Scientist: The binder covers a mostly helical face of a bacterial antitoxin, where aromatic side chains lie among acidic ones. The target sequence is MMDIAEATISKPLHRILSELTGAERFDIALHLATKDLVRLRLKEAEENLKMFAGRYGMSFDQFQRAWESGQIANRHSYEVERDFWEWEAAHTDRVKLNEMLDRLP

The starting nanobody is EVQLVESGGGLVQTGGSLRLSCTASGSISSFYSMGWYRQVPGTQYELVAGISSLGRIRYEDSVKGRFTISRDNAKNTLYLQMNSLKPEDTGMYYCAGLRPFLRTYSWGQGTQVTVSS

In silico complex, binder last:
């Protein structure tokens, strides 16, 4: 059965992937590029985790407890609520991206 | 891009109730967190209520006990049940959701809530 993805890929895209990955076969190049994209997203998530921990001077677990006990200044402001959800999201992203990376040996 | 569309706003007397709905053009379960925000024009957005995909719920202090946020993933809809409404609750109400990986927000166009005395 023909690989539909290979039948539809433009020559410029294939060449770019080959140059970036060092692989001439499209399926290998795509696998390597996907792995690098997952690594990039993981690095971005880890940078966000570090940024939030630095901003609040604590771990996310500590932040959650401080939040629930009312120790976070302006905890219901748009900015602090956004930080809570984005920090939680970065933790979730890290978990999901590591799982994706495990599937791309 | 996933679009969010709010409905259910309107004019209601003090003490009344409204139920706001926010329907997503894509799957609502793909958002990490969603929330309802309100604004009087020319002021900063104020979080009213938020809910995460992990089940964490947050309310602004002045609405706690009167408002209830909920998600129905099967109906692809976020709700805000607003009871015991006060004139201070008047404003434009927006639905917003945090997307994974790129962590961008999607915002609706808003629905007006007006509480008369």
């Amino acid at each position: 059965m023909m690989d539909i993805a290979e039948a539809t890929i433009s020559k410029p895209l294939h060449r770019i992937l080959s140059e970036l990955t060092g692989a001439e076969r499209f399926d290998i190049a795509l696998h390597l590029a996907t792995k690098d994209l997952v690594r990039l997203r993981l690095k971005e998530a880890e940078e966000n985790l570090k940024m939030f921990a630095g901003r609040y001077g604590m771990s996310f677990d500590q932040f959650q407890r401080a939040w629930e006990s009312g120790q976070i200044a302006n905890r219901h402001s748009y900015e602090v609520e956004r930080d809570f959800w984005e920090w939680e999201a970065a933790h979730t992203d890290r978990v999901k991206l590591n799982e994706m990376l495990d599937r791309l040996p | 891009e996933v679009q969010l569309v709010e409905s259910g706003g309107g004019l209601v007397q003090t003490g009344g109730s409204l139920r706001l709905s926010c329907t997503a053009s894509g799957s609502i379960s793909s958002f990490y967190s969603m929330g309802w925000y309100r604004q009087v024009p020319g002021t900063q957005y104020e979080l009213v209520a938020g809910i995460s995909s992990l089940g964490r719920i947050r309310y602004e202090d002045s609405v706690k006990g009167r408002f209830t946020i909920s998600r129905d993933n099967a109906k692809n809809t976020l709700y805000l049940q607003m009871n015991s409404l006060k004139p201070e609750d008047t404003g434009m109400y927006y639905c917003a959701g945090l997307r994974p990986f790129l962590r961008t927000y999607s915002w609706g166009q808003g629905t007006q809530v007006t509480v008369s005395s």

Numbering runs sequentially along each chain, without an antibody scheme. How do the two meet?

Colleague: The binder's framework and CDR2 cover the target's Y78, E81, F84 and W85, while CDR1 and CDR3 reach further along that helix, around D93. All structures and binding effects here are computed, not measured, and may be mistaken.

Scientist: Is S52F, in CDR2, a predicted upgrade over the starting design?

Colleague: No, it's a predicted downgrade. The binder's S52 only grazes the target's E88, and with phenylalanine the complex has no reliable placement. A large nonpolar ring may be unwelcome beside that acid.

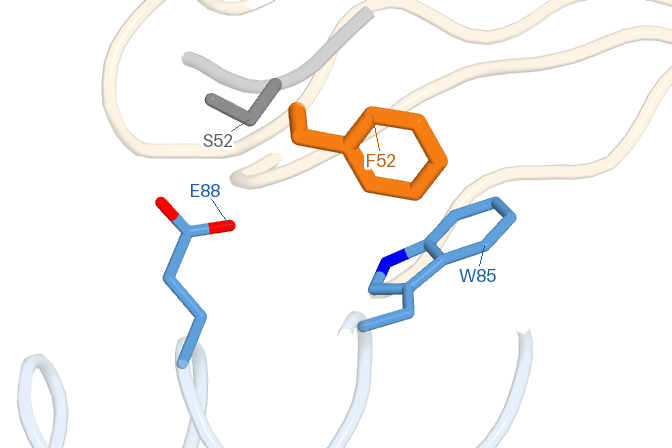
S52F near the target's W85 and E88, with the old side chain gray, the new one orange and target residues blue. In every panel, a dashed line is a polar contact in that particular model; only those that persist from model to model count as bonds in the text.

Scientist: Where does P100G, in CDR3, fall: stronger binder, weaker binder or no change?

Colleague: Stronger binder, by prediction, so it carries forward. Either residue just brushes the target's D93. Elsewhere, the binder's Y37 and Y105 gain contact with the target's W85, and its E60 with H76. Removing proline's backbone constraint may let the loop settle better.

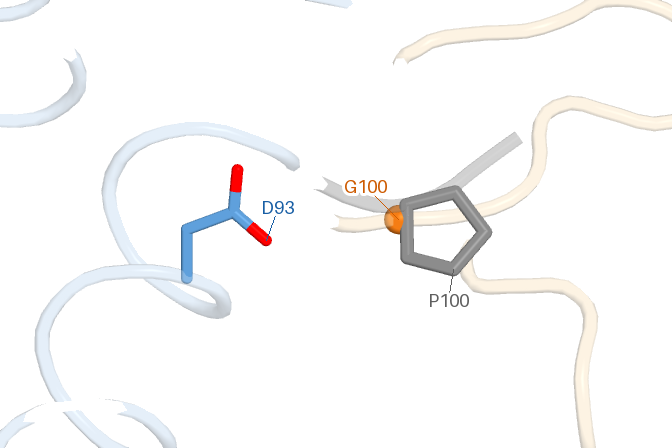
P100G beside the target's D93.

Scientist: Would you classify Y32N/Y59S/L98V/F101Y as affinity-enhancing, affinity-reducing or neutral?

Colleague: Affinity-reducing in the model, by a large margin, so it is dropped. Beforehand, the binder's Y32 and F101 both hydrogen-bond to the target's D93, L98 lies against W85 and E86, and Y59 skims W67 and H76. The mutant has no dependable binding arrangement, and no single mutation can take the blame.

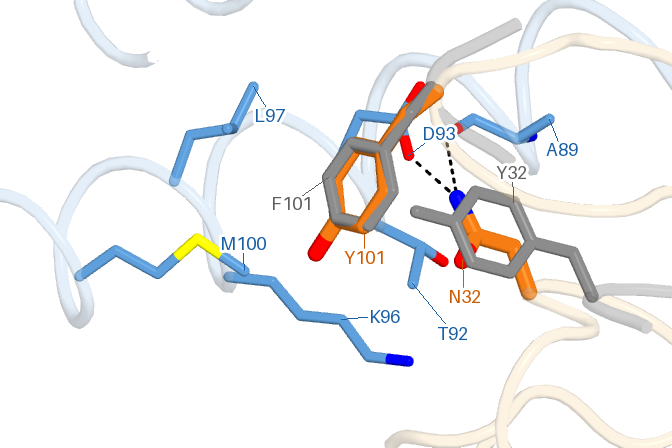
F101Y and Y32N with the target's A89, T92, D93, K96, L97 and M100.

Scientist: How does binding shift, if at all, with R103Y in CDR3?

Colleague: It is predicted to shift upward, making this the best design so far. Arginine touches the target's A90 and forms a salt bridge with D93. Tyrosine lies across E86, A89, A90 and D93, hydrogen-bonding to D93 and the backbone of A90. Small alanines leave room for a flat ring, and that broader fit probably outweighs the lost charge pair.

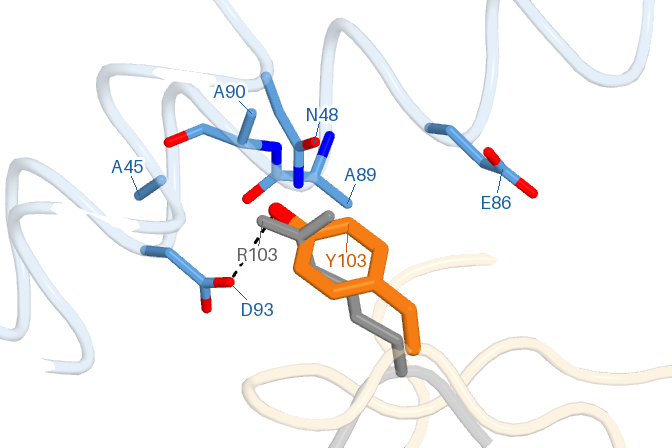
R103Y with the target's E86, A89, A90 and D93.

Scientist: True or false: with Y32N alone, in CDR1, the mutant binds less tightly than the best design so far.

Colleague: False; it is expected to bind more tightly, and it is kept. Tyrosine rests on the target's A89, T92 and D93, hydrogen-bonding to D93. Asparagine stays on A89 and bonds to T92 instead. A compact polar group may fit better now that the binder's Y103 occupies the same patch. Evidently a mutation from an unsuccessful combination can help in another setting.

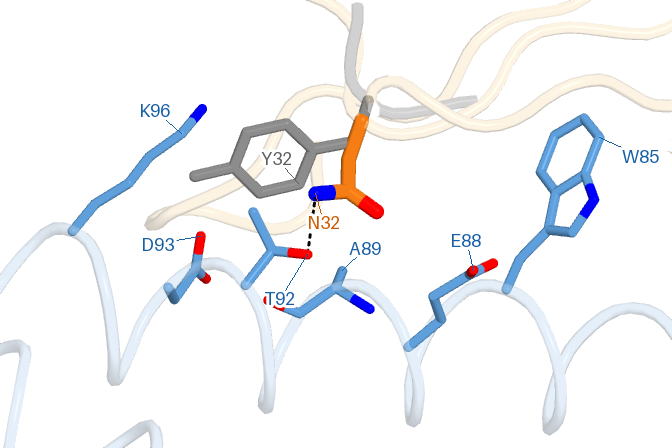
Y32N near the target's A89, T92 and D93.

Scientist: Does the nanobody bind better with S30I/S33N/L54S/G100S?

Colleague: Yes, better in the prediction, and the whole set carries forward. In CDR1, N33 keeps serine's contact with the target's W85 and adds a hydrogen bond to E88, while position 30 makes no lasting contact either way. In CDR2, S54 gives up leucine's faint touch on T92. In CDR3, S100 brushes K96 as well as D93. The binder's N32 also gains a bond to D93, and its R56 leaves F84. The E88 bond is a plausible contributor, but this mutant can't apportion credit.

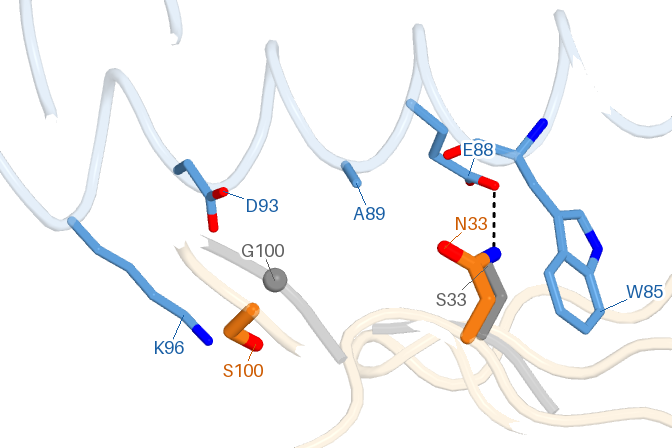
S33N and G100S with the target's W85, E88, A89, D93 and K96.

Scientist: Is F101Y by itself an upgrade?

Colleague: No, it's a sideways move in predicted binding, so F101 stays. Both CDR3 rings sit against the target's D93, K96, L97 and M100, and both residues bond to D93 through their backbone. The extra hydroxyl appears to add nothing at this largely nonpolar patch.

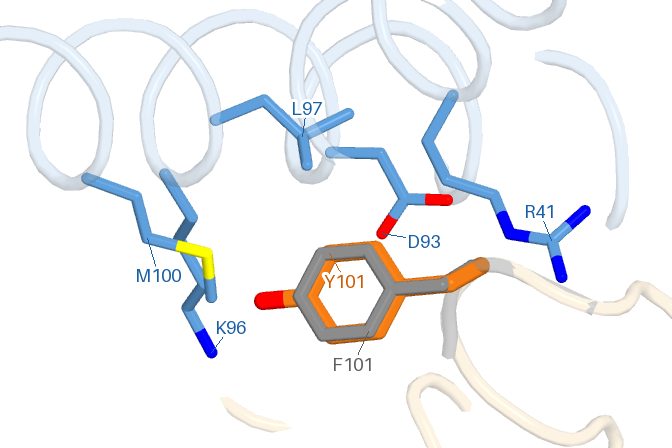
F101Y against the target's D93, K96, L97 and M100.

Scientist: Which bin does N32P go in: stronger, weaker or unchanged?

Colleague: Weaker, as modelled, so N32 remains. Asparagine contacts the target's A89 and T92 and hydrogen-bonds to D93, whereas proline keeps only A89. Proline has no hydrogen-bond donor and restricts the backbone, either of which could explain the loss.

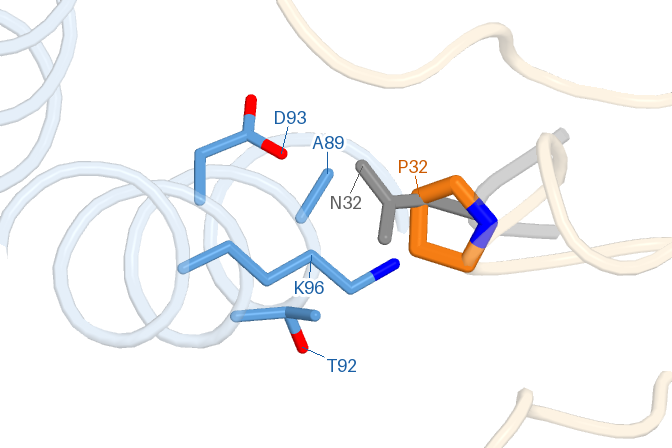
N32P near the target's A89, T92 and D93.

Scientist: Is R58M, in CDR2, affinity-enhancing, affinity-reducing or neutral?

Colleague: Affinity-reducing, by prediction, and R58 is retained. Methionine preserves arginine's contact with the target's W67 and F84 but cannot form its salt bridge with E81. The binder's R56 regains F84, while its Q44 loses a hydrogen bond to E79. The site seems to want both a long chain for the rings and a positive tip for the acid.

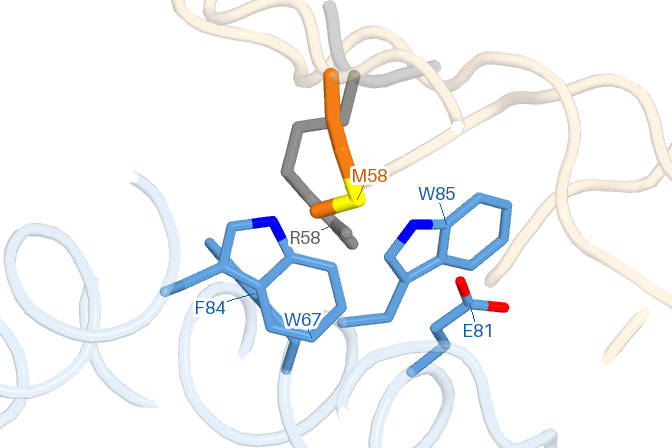
R58M among the target's W67, E81, F84 and W85.

Scientist: Which way, if any, does N33G move binding?

Colleague: Downward in the model, so N33 stays. Asparagine lies against the target's W85 and bonds to E88. Glycine scarcely reaches W85 and loses that bond. Both losses may matter, as may a looser CDR1 backbone.

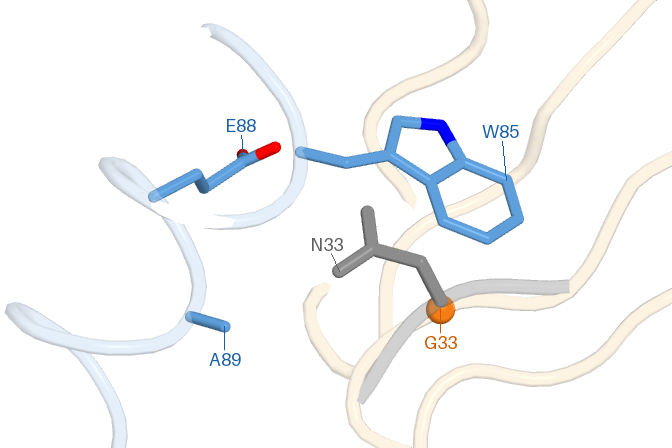
N33G beside the target's W85, E88 and A89.

Scientist: True or false: the S100Y mutant binds less tightly than the best design so far.

Colleague: True, it is predicted to bind less tightly, and S100 is kept. Serine lightly touches the target's D93 and K96, while tyrosine settles against K96. The binder's N32 trades its bond to D93 for one to the backbone of A89, and its R56 gains a salt bridge with E68. The ring may disturb the fit around D93 more than those gains repay.

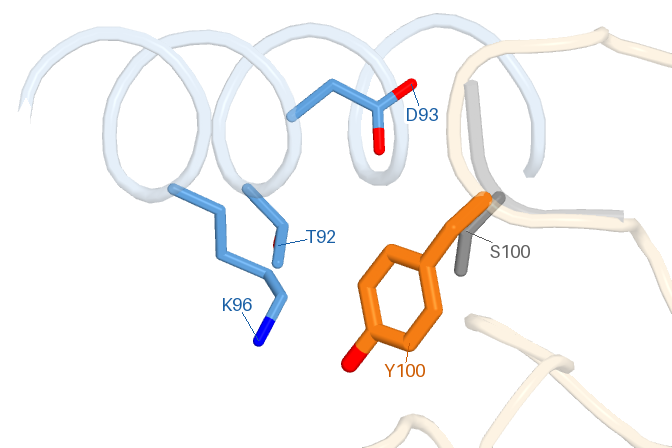
S100Y near the target's T92, D93 and K96.

Scientist: Does it bind better with S52H?

Colleague: No, about the same by prediction, so S52 remains. Where serine hardly meets the target's E88, histidine contacts E88 and T92 and hydrogen-bonds to T92. The contacts don't explain why that brings no benefit. A ring can evidently fit here, so phenylalanine's trouble may reflect its lack of polarity or the earlier sequence around it.

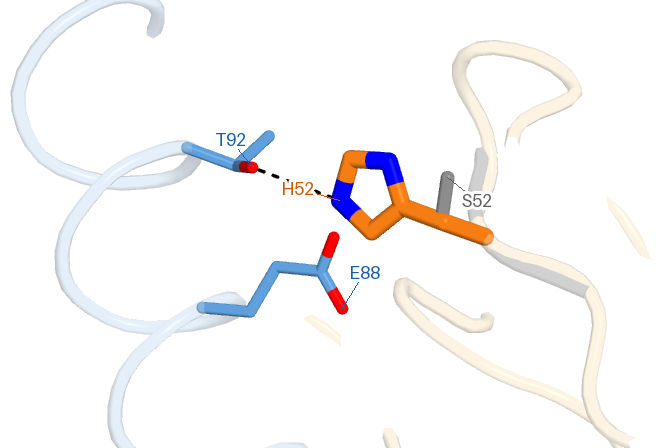
S52H beside the target's E88 and T92.

Scientist: Would R56Q, in CDR2, count as an upgrade?

Colleague: No, it's a predicted sideways move, and R56 stays. Arginine rests on the target's Q64 and forms a salt bridge with E88. Glutamine hydrogen-bonds to Q64 instead, and the binder's N32 loses its bond to D93. This salt bridge looks dispensable, perhaps because the new bond compensates and the binder's N33 already serves E88.

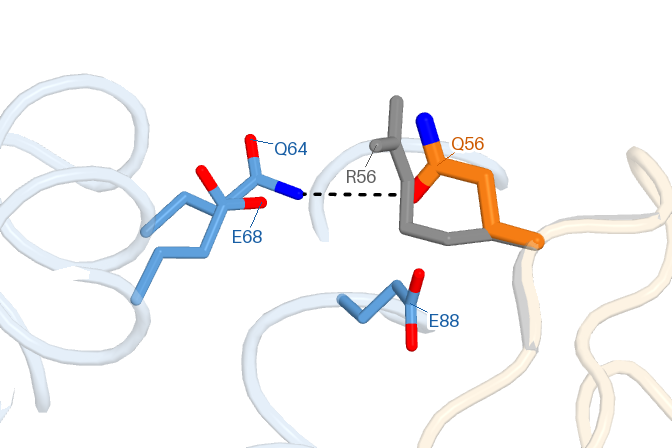
R56Q with the target's Q64, E68 and E88.

Scientist: Sort G35R, in CDR1, for me: stronger, weaker or no change?

Colleague: Weaker in the computed comparison, so G35 is kept. Glycine only skims the target's W85, and arginine presses against it. But the binder's Y37 loses W85, its R58 moves from W67 to W85, and its N32 loses T92. Glycine probably leaves space that lets the tryptophan nestle among the neighbouring binder side chains.

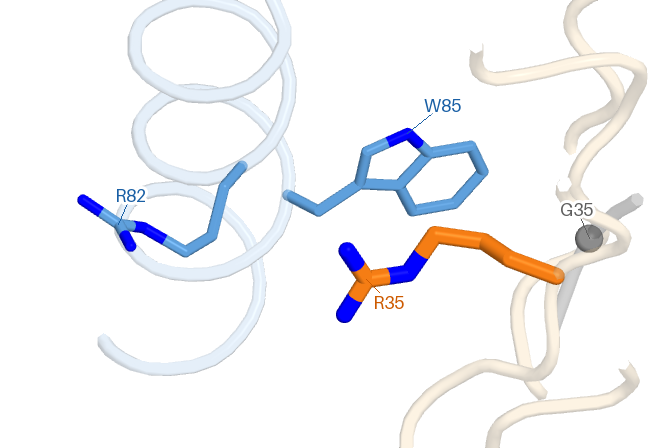
G35R near the target's R82 and W85.

Scientist: How would you classify S100F: enhancing, reducing or neutral?

Colleague: Predicted to reduce affinity, so serine stays. Phenylalanine replaces light contact with the target's D93 and K96 by firmer contact with K96, while the binder's Y103 no longer lies against A89 and D93. As with tyrosine, bulk here seems to unsettle the neighbours around D93.

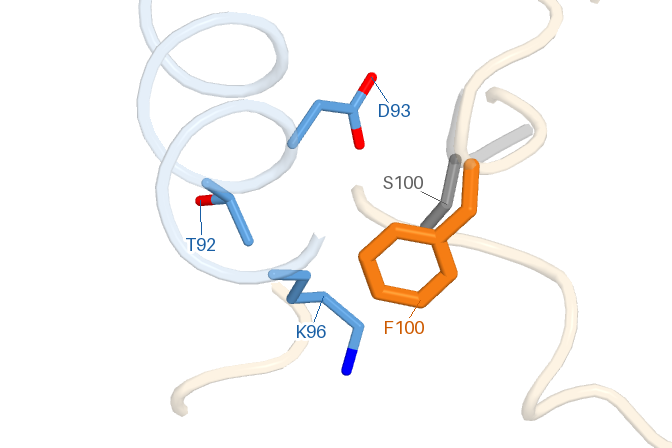
S100F near the target's T92, D93 and K96.

Scientist: Does binding shift with N33A?

Colleague: It shifts downward in the prediction, leaving N33 in place. Alanine still contacts the target's W85 but cannot bond to E88. The binder's R58 gains W85, while its Y37 loses W85, N32 loses T92 and E60 loses H76. Taken with glycine, this suggests that touching the tryptophan isn't enough and the amide matters.

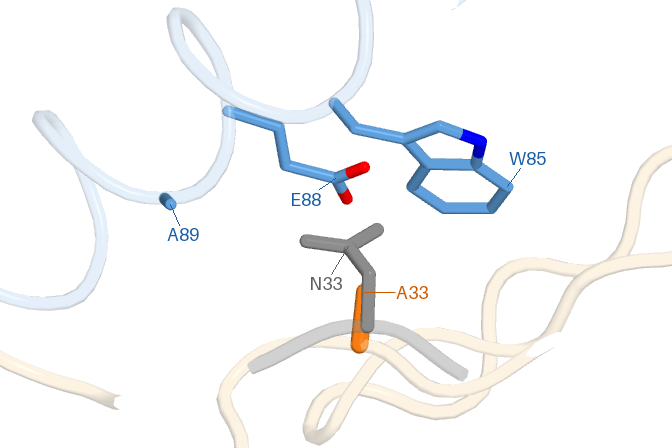
N33A beside the target's W85, E88 and A89.

Scientist: Which design is best overall?

Colleague: The one carrying S30I/Y32N/S33N/L54S/P100S/R103Y, which is predicted to bind far better than the start, with a confidently modelled interface. Its sequence is EVQLVESGGGLVQTGGSLRLSCTASGSISIFNNMGWYRQVPGTQYELVAGISSSGRIRYEDSVKGRFTISRDNAKNTLYLQMNSLKPEDTGMYYCAGLRSFLYTYSWGQGTQVTVSS

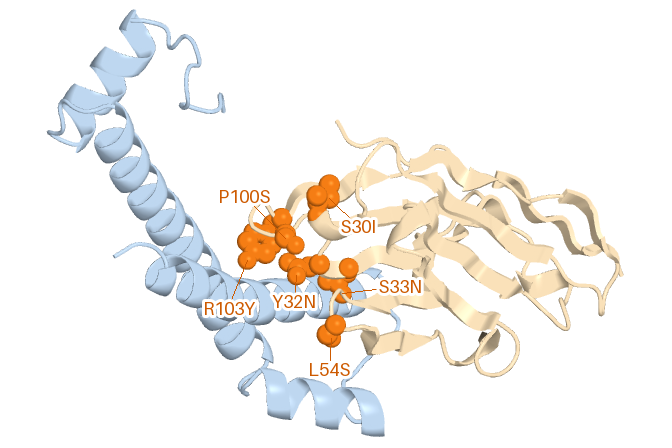
The whole final complex, with the target pale blue, the binder pale orange and side chains that differ from the start as orange spheres.

Scientist: So what does this target want from a binder?

Colleague: The predictions favor surrounding the target's W85 with the binder's N33, Y37, L47, L98 and Y105, with glycine at 35 leaving room. The framework extends that footprint, with Y37 and Y45 on the target's Y78 and D61 meeting R75 and H76, though those positions go unvaried.

Along the helix, the predictions favor short polar side chains at binder positions 32 and 33, bonding to the target's T92 or D93 and to E88. Position 58 suits arginine, which spans W67 and F84 and pairs with E81, whereas the charge at 56 seems optional. In CDR3, position 103 suits tyrosine over the target's A89, A90 and D93, position 101 takes either phenylalanine or tyrosine against L97 and M100, and position 100 does best with glycine or serine.

The predictions argue against proline at 32 or 100, rings at 100, arginine at 35, phenylalanine at 52, and removing the amide at 33 or the charge at 58. Extra contact at one position is no gain in itself, especially when it displaces neighbours from the target's W85 or D93.